User: Which surface of the bacterial mRNA interferase RelE does this nanobody cover?

Target: MRYEVEFLETALKEWKALDANTREHFRKKLKERCENPRVPSAKLHGAKDRYKIKLRSAGYRLVYEVEDGRLVVLVIAIGRRDRLEVYAKAARR

Starting nanobody: QVQLQESGGGLVQAGGSLRLSCAASGFTLSNYVTGWYRQAPGKEREFVAAILESFILFYADSVKGRFTISRDNAKNTVYLQMNSLKPEDTAVYYCAAADTRNLNRPDYWGQGTQVTVSS

Predicted complex (target, then binder):
């Protein structure tokens, strides 16, 4: 069963602001997650069905939510690792 | 020669549905971010939806939940299923294809197809 990726509008703006290489790395990770989106080691505490993808070399993180009813991996927020900004943004979304 | 050709436009009552198609020739759609823009009279062209690889979907907030983009790579064609249409969806709809490295500037455009939603 294959999931599709969608973006919140705010996350899409963040995606468009990334450099092309960073987007390509996230694209590859998202493709892997669409085959099995629930990765226990990536699960975020305190949030239902939210997970993270880390790009350690680029210092970026992406938060997504799994929506089984629509078979969607919904990208909630993308941001730099600095000061946990991405997780604070995701919590407000 | 490279060409994008839209079809499926027309007149429909509010609440109705239309399906737009865009067939590409001269290049392979799956190598591009492909999708749809629209332009209403007197307004700037605005983004509607796009698909990257067969699994990453982008939607403008104004169409989420009502429009669905899809692509058939074997037919080299991208589709826009438009449901729950509103008069504000009235516009010329353009198919577009952009290099995956430059999402903000499509390289190719179709000639457009008119969608008119009556109240």
């Amino acid at each position: 069963m294959r999931y599709e990726v969608e973006f919140l509008e705010t996350a899409l703006k963040e995606w468009k602001a990334l450099d092309a290489n960073t987007r390509e790395h996230f694209r590859k990770k998202l493709k892997e997650r669409c085959e099995n989106p629930r990765v226990p080691s990536a699960k975020l505490h305190g949030a239902k069905d939210r997970y993270k993808i880390k790009l350690r070399s680029a210092g970026y993180r992406l938060v997504y939510e799994v929506e089984d009813g629509r078979l969607v991996v919904l990208v909630i927020a993308i941001g730099r690792r600095d000061r946990l900004e991405v997780y604070a943004k995701a919590a407000r979304r | 020669q490279v060409q994008l050709q839209e079809s499926g436009g027309g007149l429909v009552q509010a609440g109705g549905s239309l399906r737009l198609s865009c067939a590409a020739s001269g290049f392979t759609l799956s190598n591009y971010v492909t999708g749809w823009y629209r332009q209403a009279p007197g307004k700037e062209r605005e983004f509607v939806a796009a698909i990257l690889e067969s699994f990453i979907l982008f939607y403008a907030d104004s169409v989420k939940g009502r429009f669905t983009i899809s692509r058939d790579n074997a037919k080299n064609t991208v589709y826009l299923q438009m449901n729950s249409l509103k008069p504000e969806d009235t516009a010329v709809y353009y198919c577009a294809a952009a290099d995956t490295r430059n999402l903000n500037r499509p390289d190719y455009w179709g000639q457009g197809t008119q969608v008119t939603v009556s109240s």

Expert: It covers a strand near RelE's N-terminus and the neighbouring helices. The structures are computed, and every verdict on binding is a prediction drawn from them, with nothing measured. Numbering runs sequentially along each chain, without an antibody scheme.

The binder's CDR2 loop pairs backbone to backbone with target Val5 and spreads over Phe7, Leu12, Trp15, Arg27 and Leu30. CDR3 lies by target Ala20 and Arg23. Each candidate is made from, and compared with, the best design so far, called the baseline.

User: Leu57 in CDR2 rests against target Glu4 and Glu6, and its backbone hydrogen-bonds to Val5. Is L57F positive, negative or null for affinity?

Expert: Positive, by a large predicted margin, so it enters the baseline. Phe57 keeps the Glu4 contact and backbone bond but leaves Glu6, while binder Asp61 gains a backbone hydrogen bond to target Glu9. The ring may seat the paired strands better, though the contacts hardly explain so large a gain.

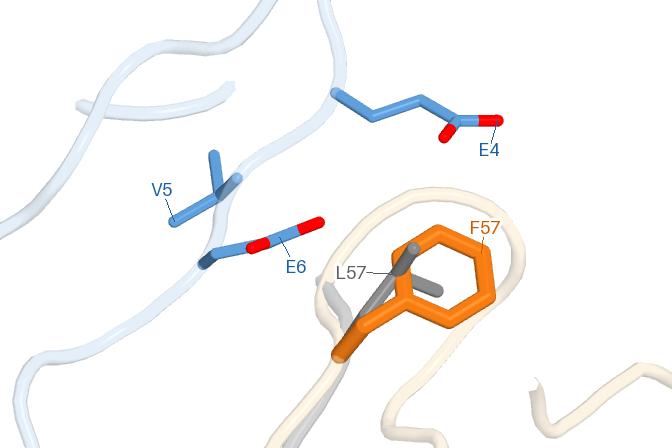
L57F beside target Glu4, Val5 and Glu6, with the old side chain gray, the new one orange and target residues blue. In every panel, a dashed line is a polar contact in that particular model; the discussion ignores those that don't recur across predictions.

User: Ile56 in CDR2 now touches target Val5 and Phe7. Does I56D compromise binding?

Expert: Yes, severely, according to the prediction, and no reliable bound arrangement emerges. Burying a carboxylate against two hydrophobic side chains is probably too costly.

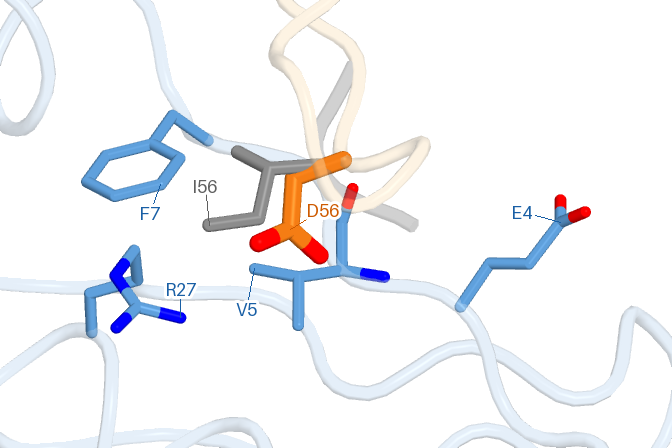
I56D laid onto the baseline pose, near target Val5, Phe7 and Arg27.

User: Phe55 in CDR2 bonds to the backbone of target Val5 and nestles among Val5, Leu30, Lys31 and Cys34. In what direction, if any, would F55R move binding?

Expert: Sharply downward in the prediction, with no dependable placement. Arginine would bring charge into a largely nonpolar hollow, next to the target's positive Lys31.

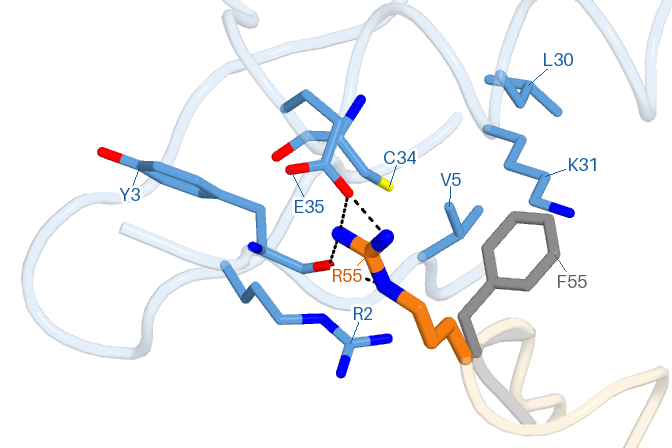
F55R with target Val5, Leu30, Lys31 and Cys34.

User: Binder Ile56 meets target Val5 and Phe7, binder Phe58 covers Phe7, Leu12 and Trp15, and CDR3's Asn104 grazes Lys16. Weaker or stronger with I56W+F58V+N104E?

Expert: Predicted much weaker, with no trustworthy complex. Tryptophan may crowd its site while valine leaves a gap, but the blame cannot be divided among the three.

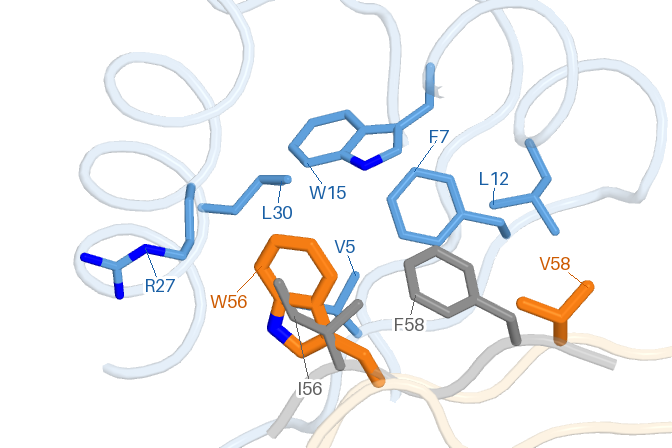
I56W and F58V with target Val5, Phe7, Leu12 and Trp15.

User: In CDR2, Glu53 forms a salt bridge with target Arg27, Phe57 lies on Glu4, and Phe58 on the Trp15 patch. How does E53D+F57W+F58Y rate for affinity?

Expert: Strongly negative, by prediction, and the binder's position becomes uncertain. Each change stays within its chemical family, which suggests that exact shape matters here.

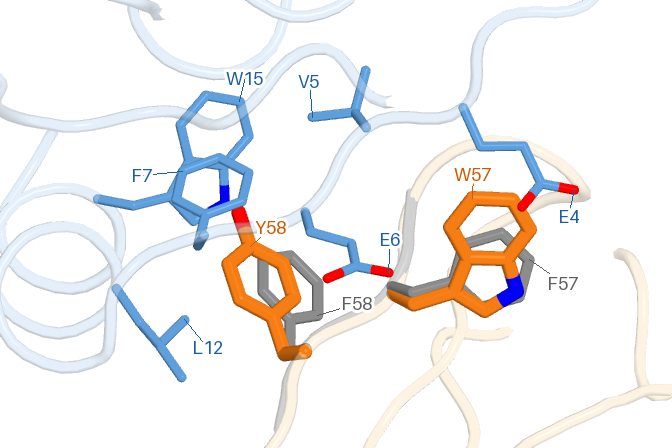
F58Y and F57W laid onto the baseline pose, near target Glu4, Phe7, Leu12 and Trp15.

User: Does F57W alone, replacing the ring on target Glu4, compromise binding?

Expert: Yes, it suffices for a large predicted loss, again without a credible complex. The bigger indole may not fit while the backbone stays paired with target Val5.

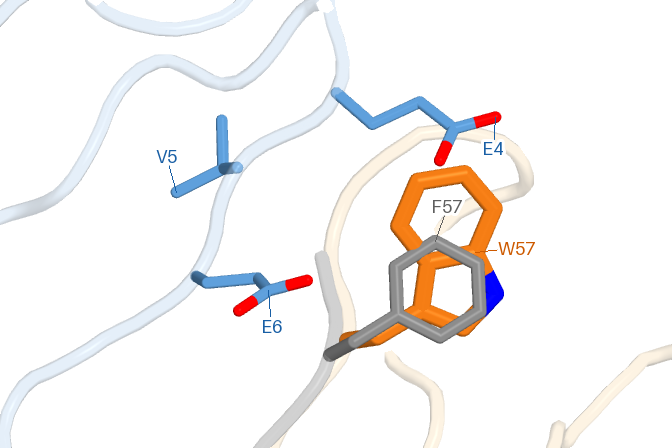
F57W with target Glu4, Val5 and Glu6.

User: Binder Phe55 and Phe58 occupy the target's Leu30 and Trp15 patches, and CDR3's Leu103 leans on target Arg23. Which way would F55Q+F58R+L103Y move binding?

Expert: Far downward, as modelled, leaving no reliable contacts to read. Making two hydrophobic contacts polar is a plausible cause, though no change is isolated.

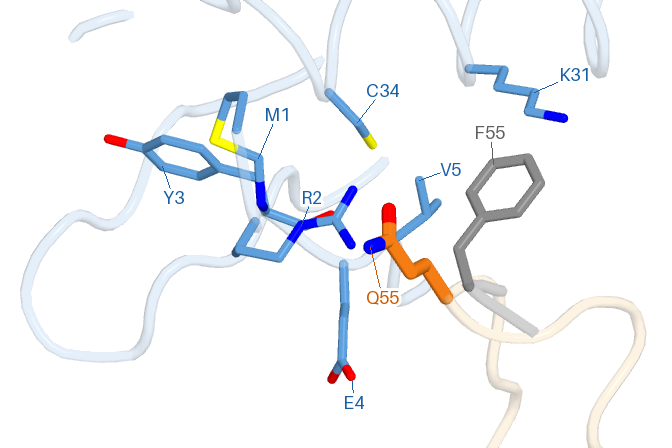
F55Q laid onto the baseline pose, near target Val5, Lys31 and Cys34.

User: Weaker or stronger: the binder with I56Y, where isoleucine meets target Val5 and Phe7?

Expert: Much weaker is the prediction, and no convincing fit appears. A long, rigid ring with a polar tip probably overfills the space.

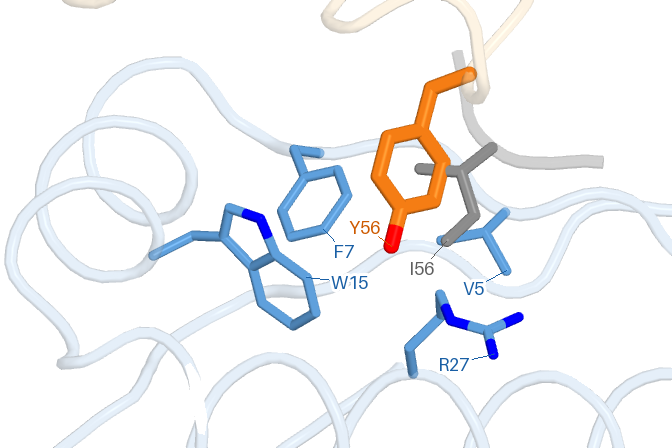
I56Y with target Val5, Phe7, Trp15 and Arg27.

User: At that same contact with target Val5 and Phe7, rate I56M as positive, negative or null.

Expert: Negative for predicted affinity, though less drastically. Met56 keeps both contacts and also reaches target Trp15 and Arg27, so touching more need not help. Isoleucine's branched, less flexible shape may support the strand better.

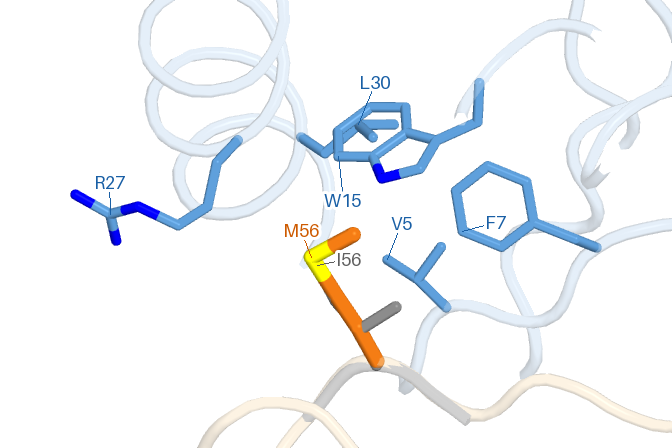
I56M with target Val5, Phe7, Trp15 and Arg27.

User: Binder Asn104 only brushes target Lys16. Does N104E compromise binding?

Expert: Yes, predicted binding falls. Despite their opposite charges, Glu104 merely skims Lys16 and forms no salt bridge. The contacts do not explain the loss.

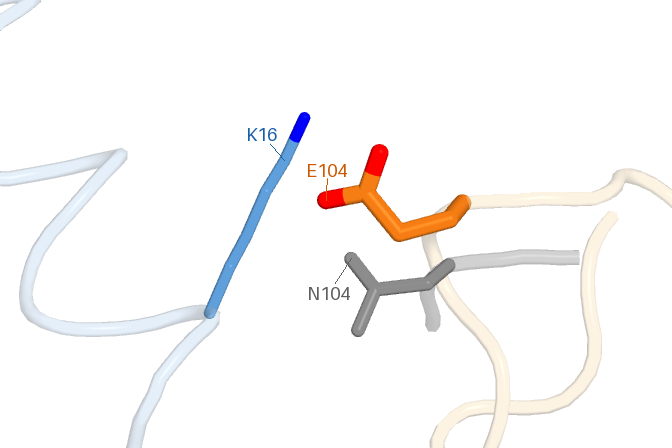
N104E with target Lys16.

User: CDR2's Leu52 grazes target Trp15, while CDR3's Leu103 rests on Arg23 and its Asn104 brushes Lys16. Where would L52R+L103H+N104G take binding?

Expert: Steeply downward in the model. Arg52 forms a salt bridge with target Glu24 but presses against the like-charged Arg27. His103 still meets Arg23, Gly104 has no lasting contact, and binder Ile56 loses target Phe7. Repulsion and a looser CDR3 could both contribute.

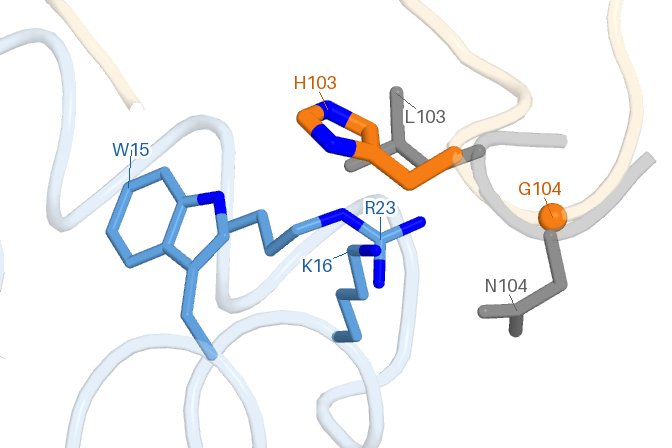
L103H and N104G with target Trp15, Lys16 and Arg23.

User: Binder Glu53 lies against and pairs with target Arg27. In CDR3, Thr100 skims target Arg23 and Leu103 rests on it. Weaker or stronger with E53D+T100P+L103E?

Expert: Predicted stronger, and all three join the baseline. Asp53 keeps the salt bridge, Pro100 remains marginal, and Glu103 lies along Arg23, forming a salt bridge with it and a hydrogen bond to target Trp15.

Binder Arg101 gains target Ala20 and Asn21, Ile56 trades target Phe7 for Arg27, and Asp61 loses its bond to target Glu9. The new charge pair may help, but no single change can take the credit.

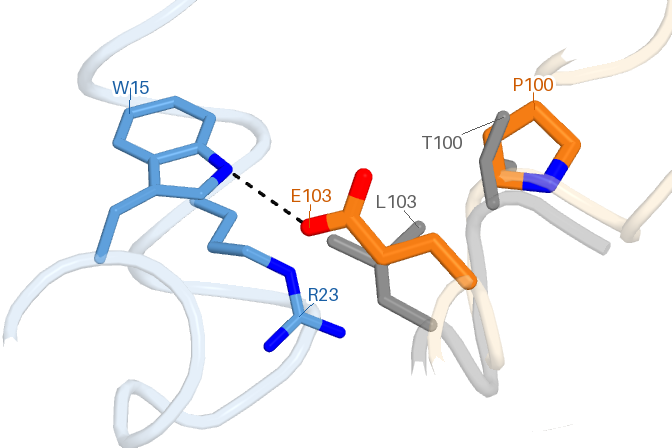
L103E and T100P with target Trp15 and Arg23.

User: Binder Phe57 still touches target Glu4 and bonds to Val5's backbone. Is F57P positive, negative or null?

Expert: Negative, with a large expected loss and no reliable placement. Proline lacks an amide hydrogen and constrains the backbone, so it probably breaks the strand pairing.

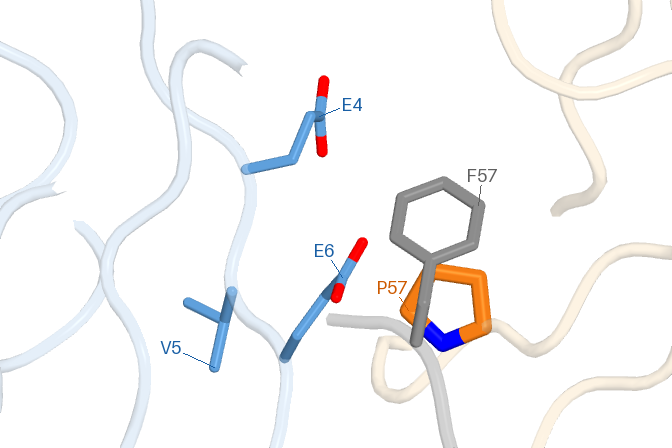
F57P with target Glu4, Val5 and Glu6.

User: Binder Arg101 now touches target Ala20, hydrogen-bonds to Asn21 and forms a salt bridge with Glu24. Does R101L compromise binding?

Expert: Yes, modelled binding weakens. Leu101 keeps only Ala20, and although binder Phe55 picks up target Met1, that apparently does not make up for removing the charged tip.

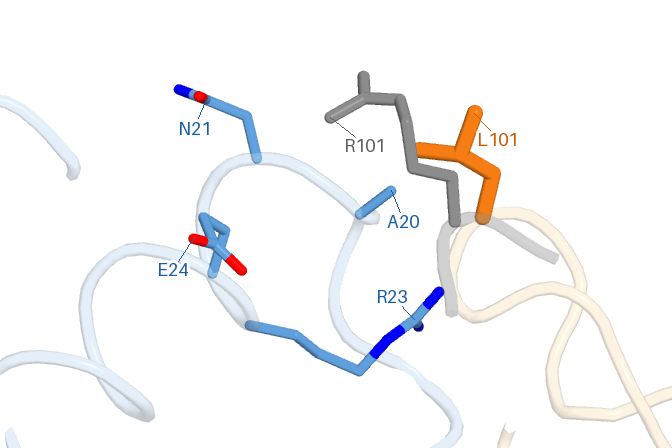
R101L with target Ala20, Asn21 and Glu24.

User: In this baseline, binder Asn104 sits against target Lys16 and hydrogen-bonds to its backbone. In what direction would N104E move binding now?

Expert: Downward again, by prediction. Glu104 leaves Lys16 for a salt bridge with target Arg23. That may be a poor trade, since binder Glu103 already offers Arg23 a partner.

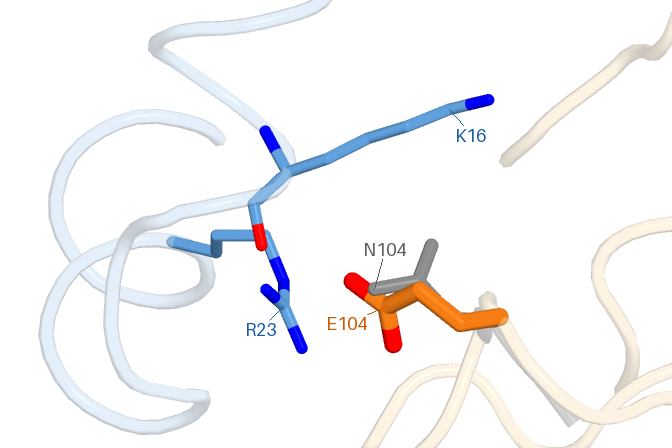
N104E with target Lys16 and Arg23.

User: Weaker or stronger with R101K, replacing the arginine that reaches target Ala20, Asn21 and Glu24?

Expert: Neither: predicted binding is about the same, and the baseline keeps arginine. Lys101 only grazes target Ala20 and Arg23, so arginine's specific bonds look dispensable. Given the leucine result, positive charge or simple polarity may be what counts.

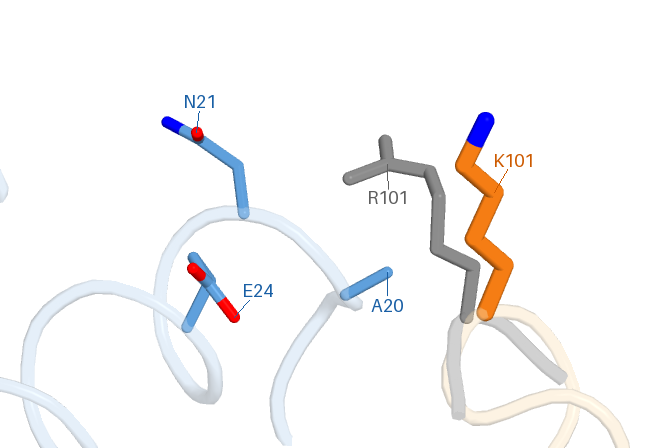
R101K with target Ala20, Asn21 and Glu24.

User: Binder Phe55 sits by target Val5 and Leu30, Phe58 covers the Trp15 patch, and Glu103 bonds to Trp15 and Arg23. How does F55N+F58Y+E103F rate?

Expert: Heavily negative for computed affinity, with no settled binding mode. Small, polar asparagine probably fills the ring's place poorly, though the other changes may contribute.

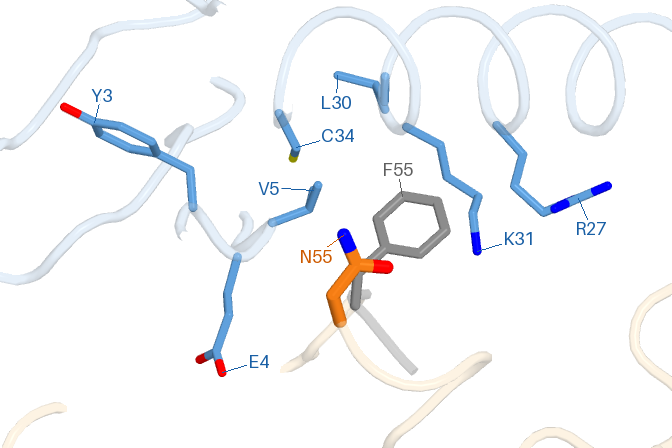
F55N with target Val5, Leu30, Lys31 and Cys34.

User: Does E103I, replacing the glutamate bonded to target Trp15 and Arg23, compromise binding?

Expert: No, it is a predicted improvement and enters the baseline. Ile103 gives up both polar bonds and lies against target Lys16 and Arg23, probably on their hydrocarbon stems, which spares the cost of stripping water from a carboxylate.

Binder framework Phe47 gains target Leu12, Ile56 regains target Phe7, and Asp61 recovers its bond to target Glu9, while Arg101 loses its bridge to target Glu24.

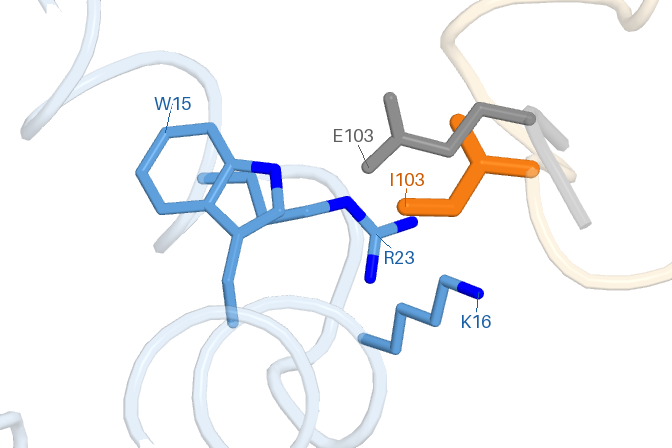
E103I with target Trp15, Lys16 and Arg23.

User: Binder Phe55 touches target Val5, Leu30 and Lys31, Phe58 covers the Trp15 patch, and Arg101 rests on Ala20. Which way would F55L+F58R+R101L move binding?

Expert: Far downward in the prediction, without a dependable complex. Arginine on a hydrophobic patch is a likely culprit, but leucine may underfill position 55, and R101L was already unfavorable on the previous baseline.

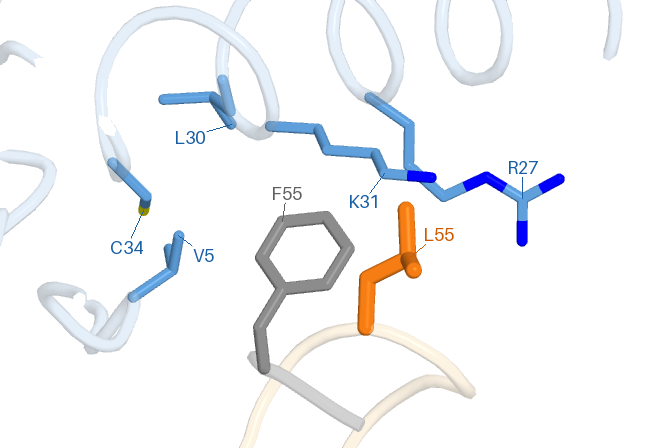
F55L with target Val5, Leu30 and Lys31.

User: Which design ranks best overall?

Expert: The one carrying E53D+L57F+T100P+L103I relative to the start. Its predicted binding is far better than the starting nanobody's, and its interface is modelled with confidence.

Final sequence: QVQLQESGGGLVQAGGSLRLSCAASGFTLSNYVTGWYRQAPGKEREFVAAILDSFIFFYADSVKGRFTISRDNAKNTVYLQMNSLKPEDTAVYYCAAADPRNINRPDYWGQGTQVTVSS

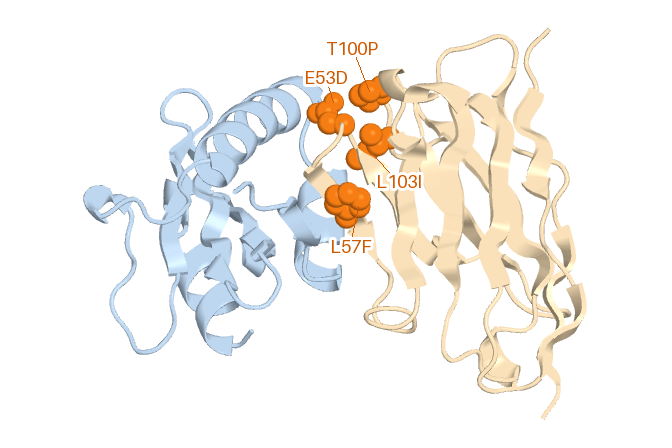
The whole final complex, with the target pale blue, the binder pale orange and side chains that differ from the start as orange spheres.

User: What does this target want from a binder?

Expert: The predictions favor a closely fitted hydrophobic CDR2 strand, paired with target Val5 through the backbones of positions 55 and 57. That means Phe55 against target Leu30 and Lys31, branched Ile56 on Val5 and Phe7, Phe57 over Glu4, and Phe58 on Phe7, Leu12 and Trp15, although position 58 is never changed alone.

Around that core, they favor an acidic residue at 53 facing target Arg27, arginine or lysine at 101, isoleucine at 103 against target Lys16 and Arg23, and asparagine over glutamate at 104. They disfavor charge at 55 or 56, methionine or a large ring at 56, tryptophan or proline at 57, and possibly a positive residue facing target Arg27. On this surface, a snug nonpolar fit appears to count for more than an added salt bridge.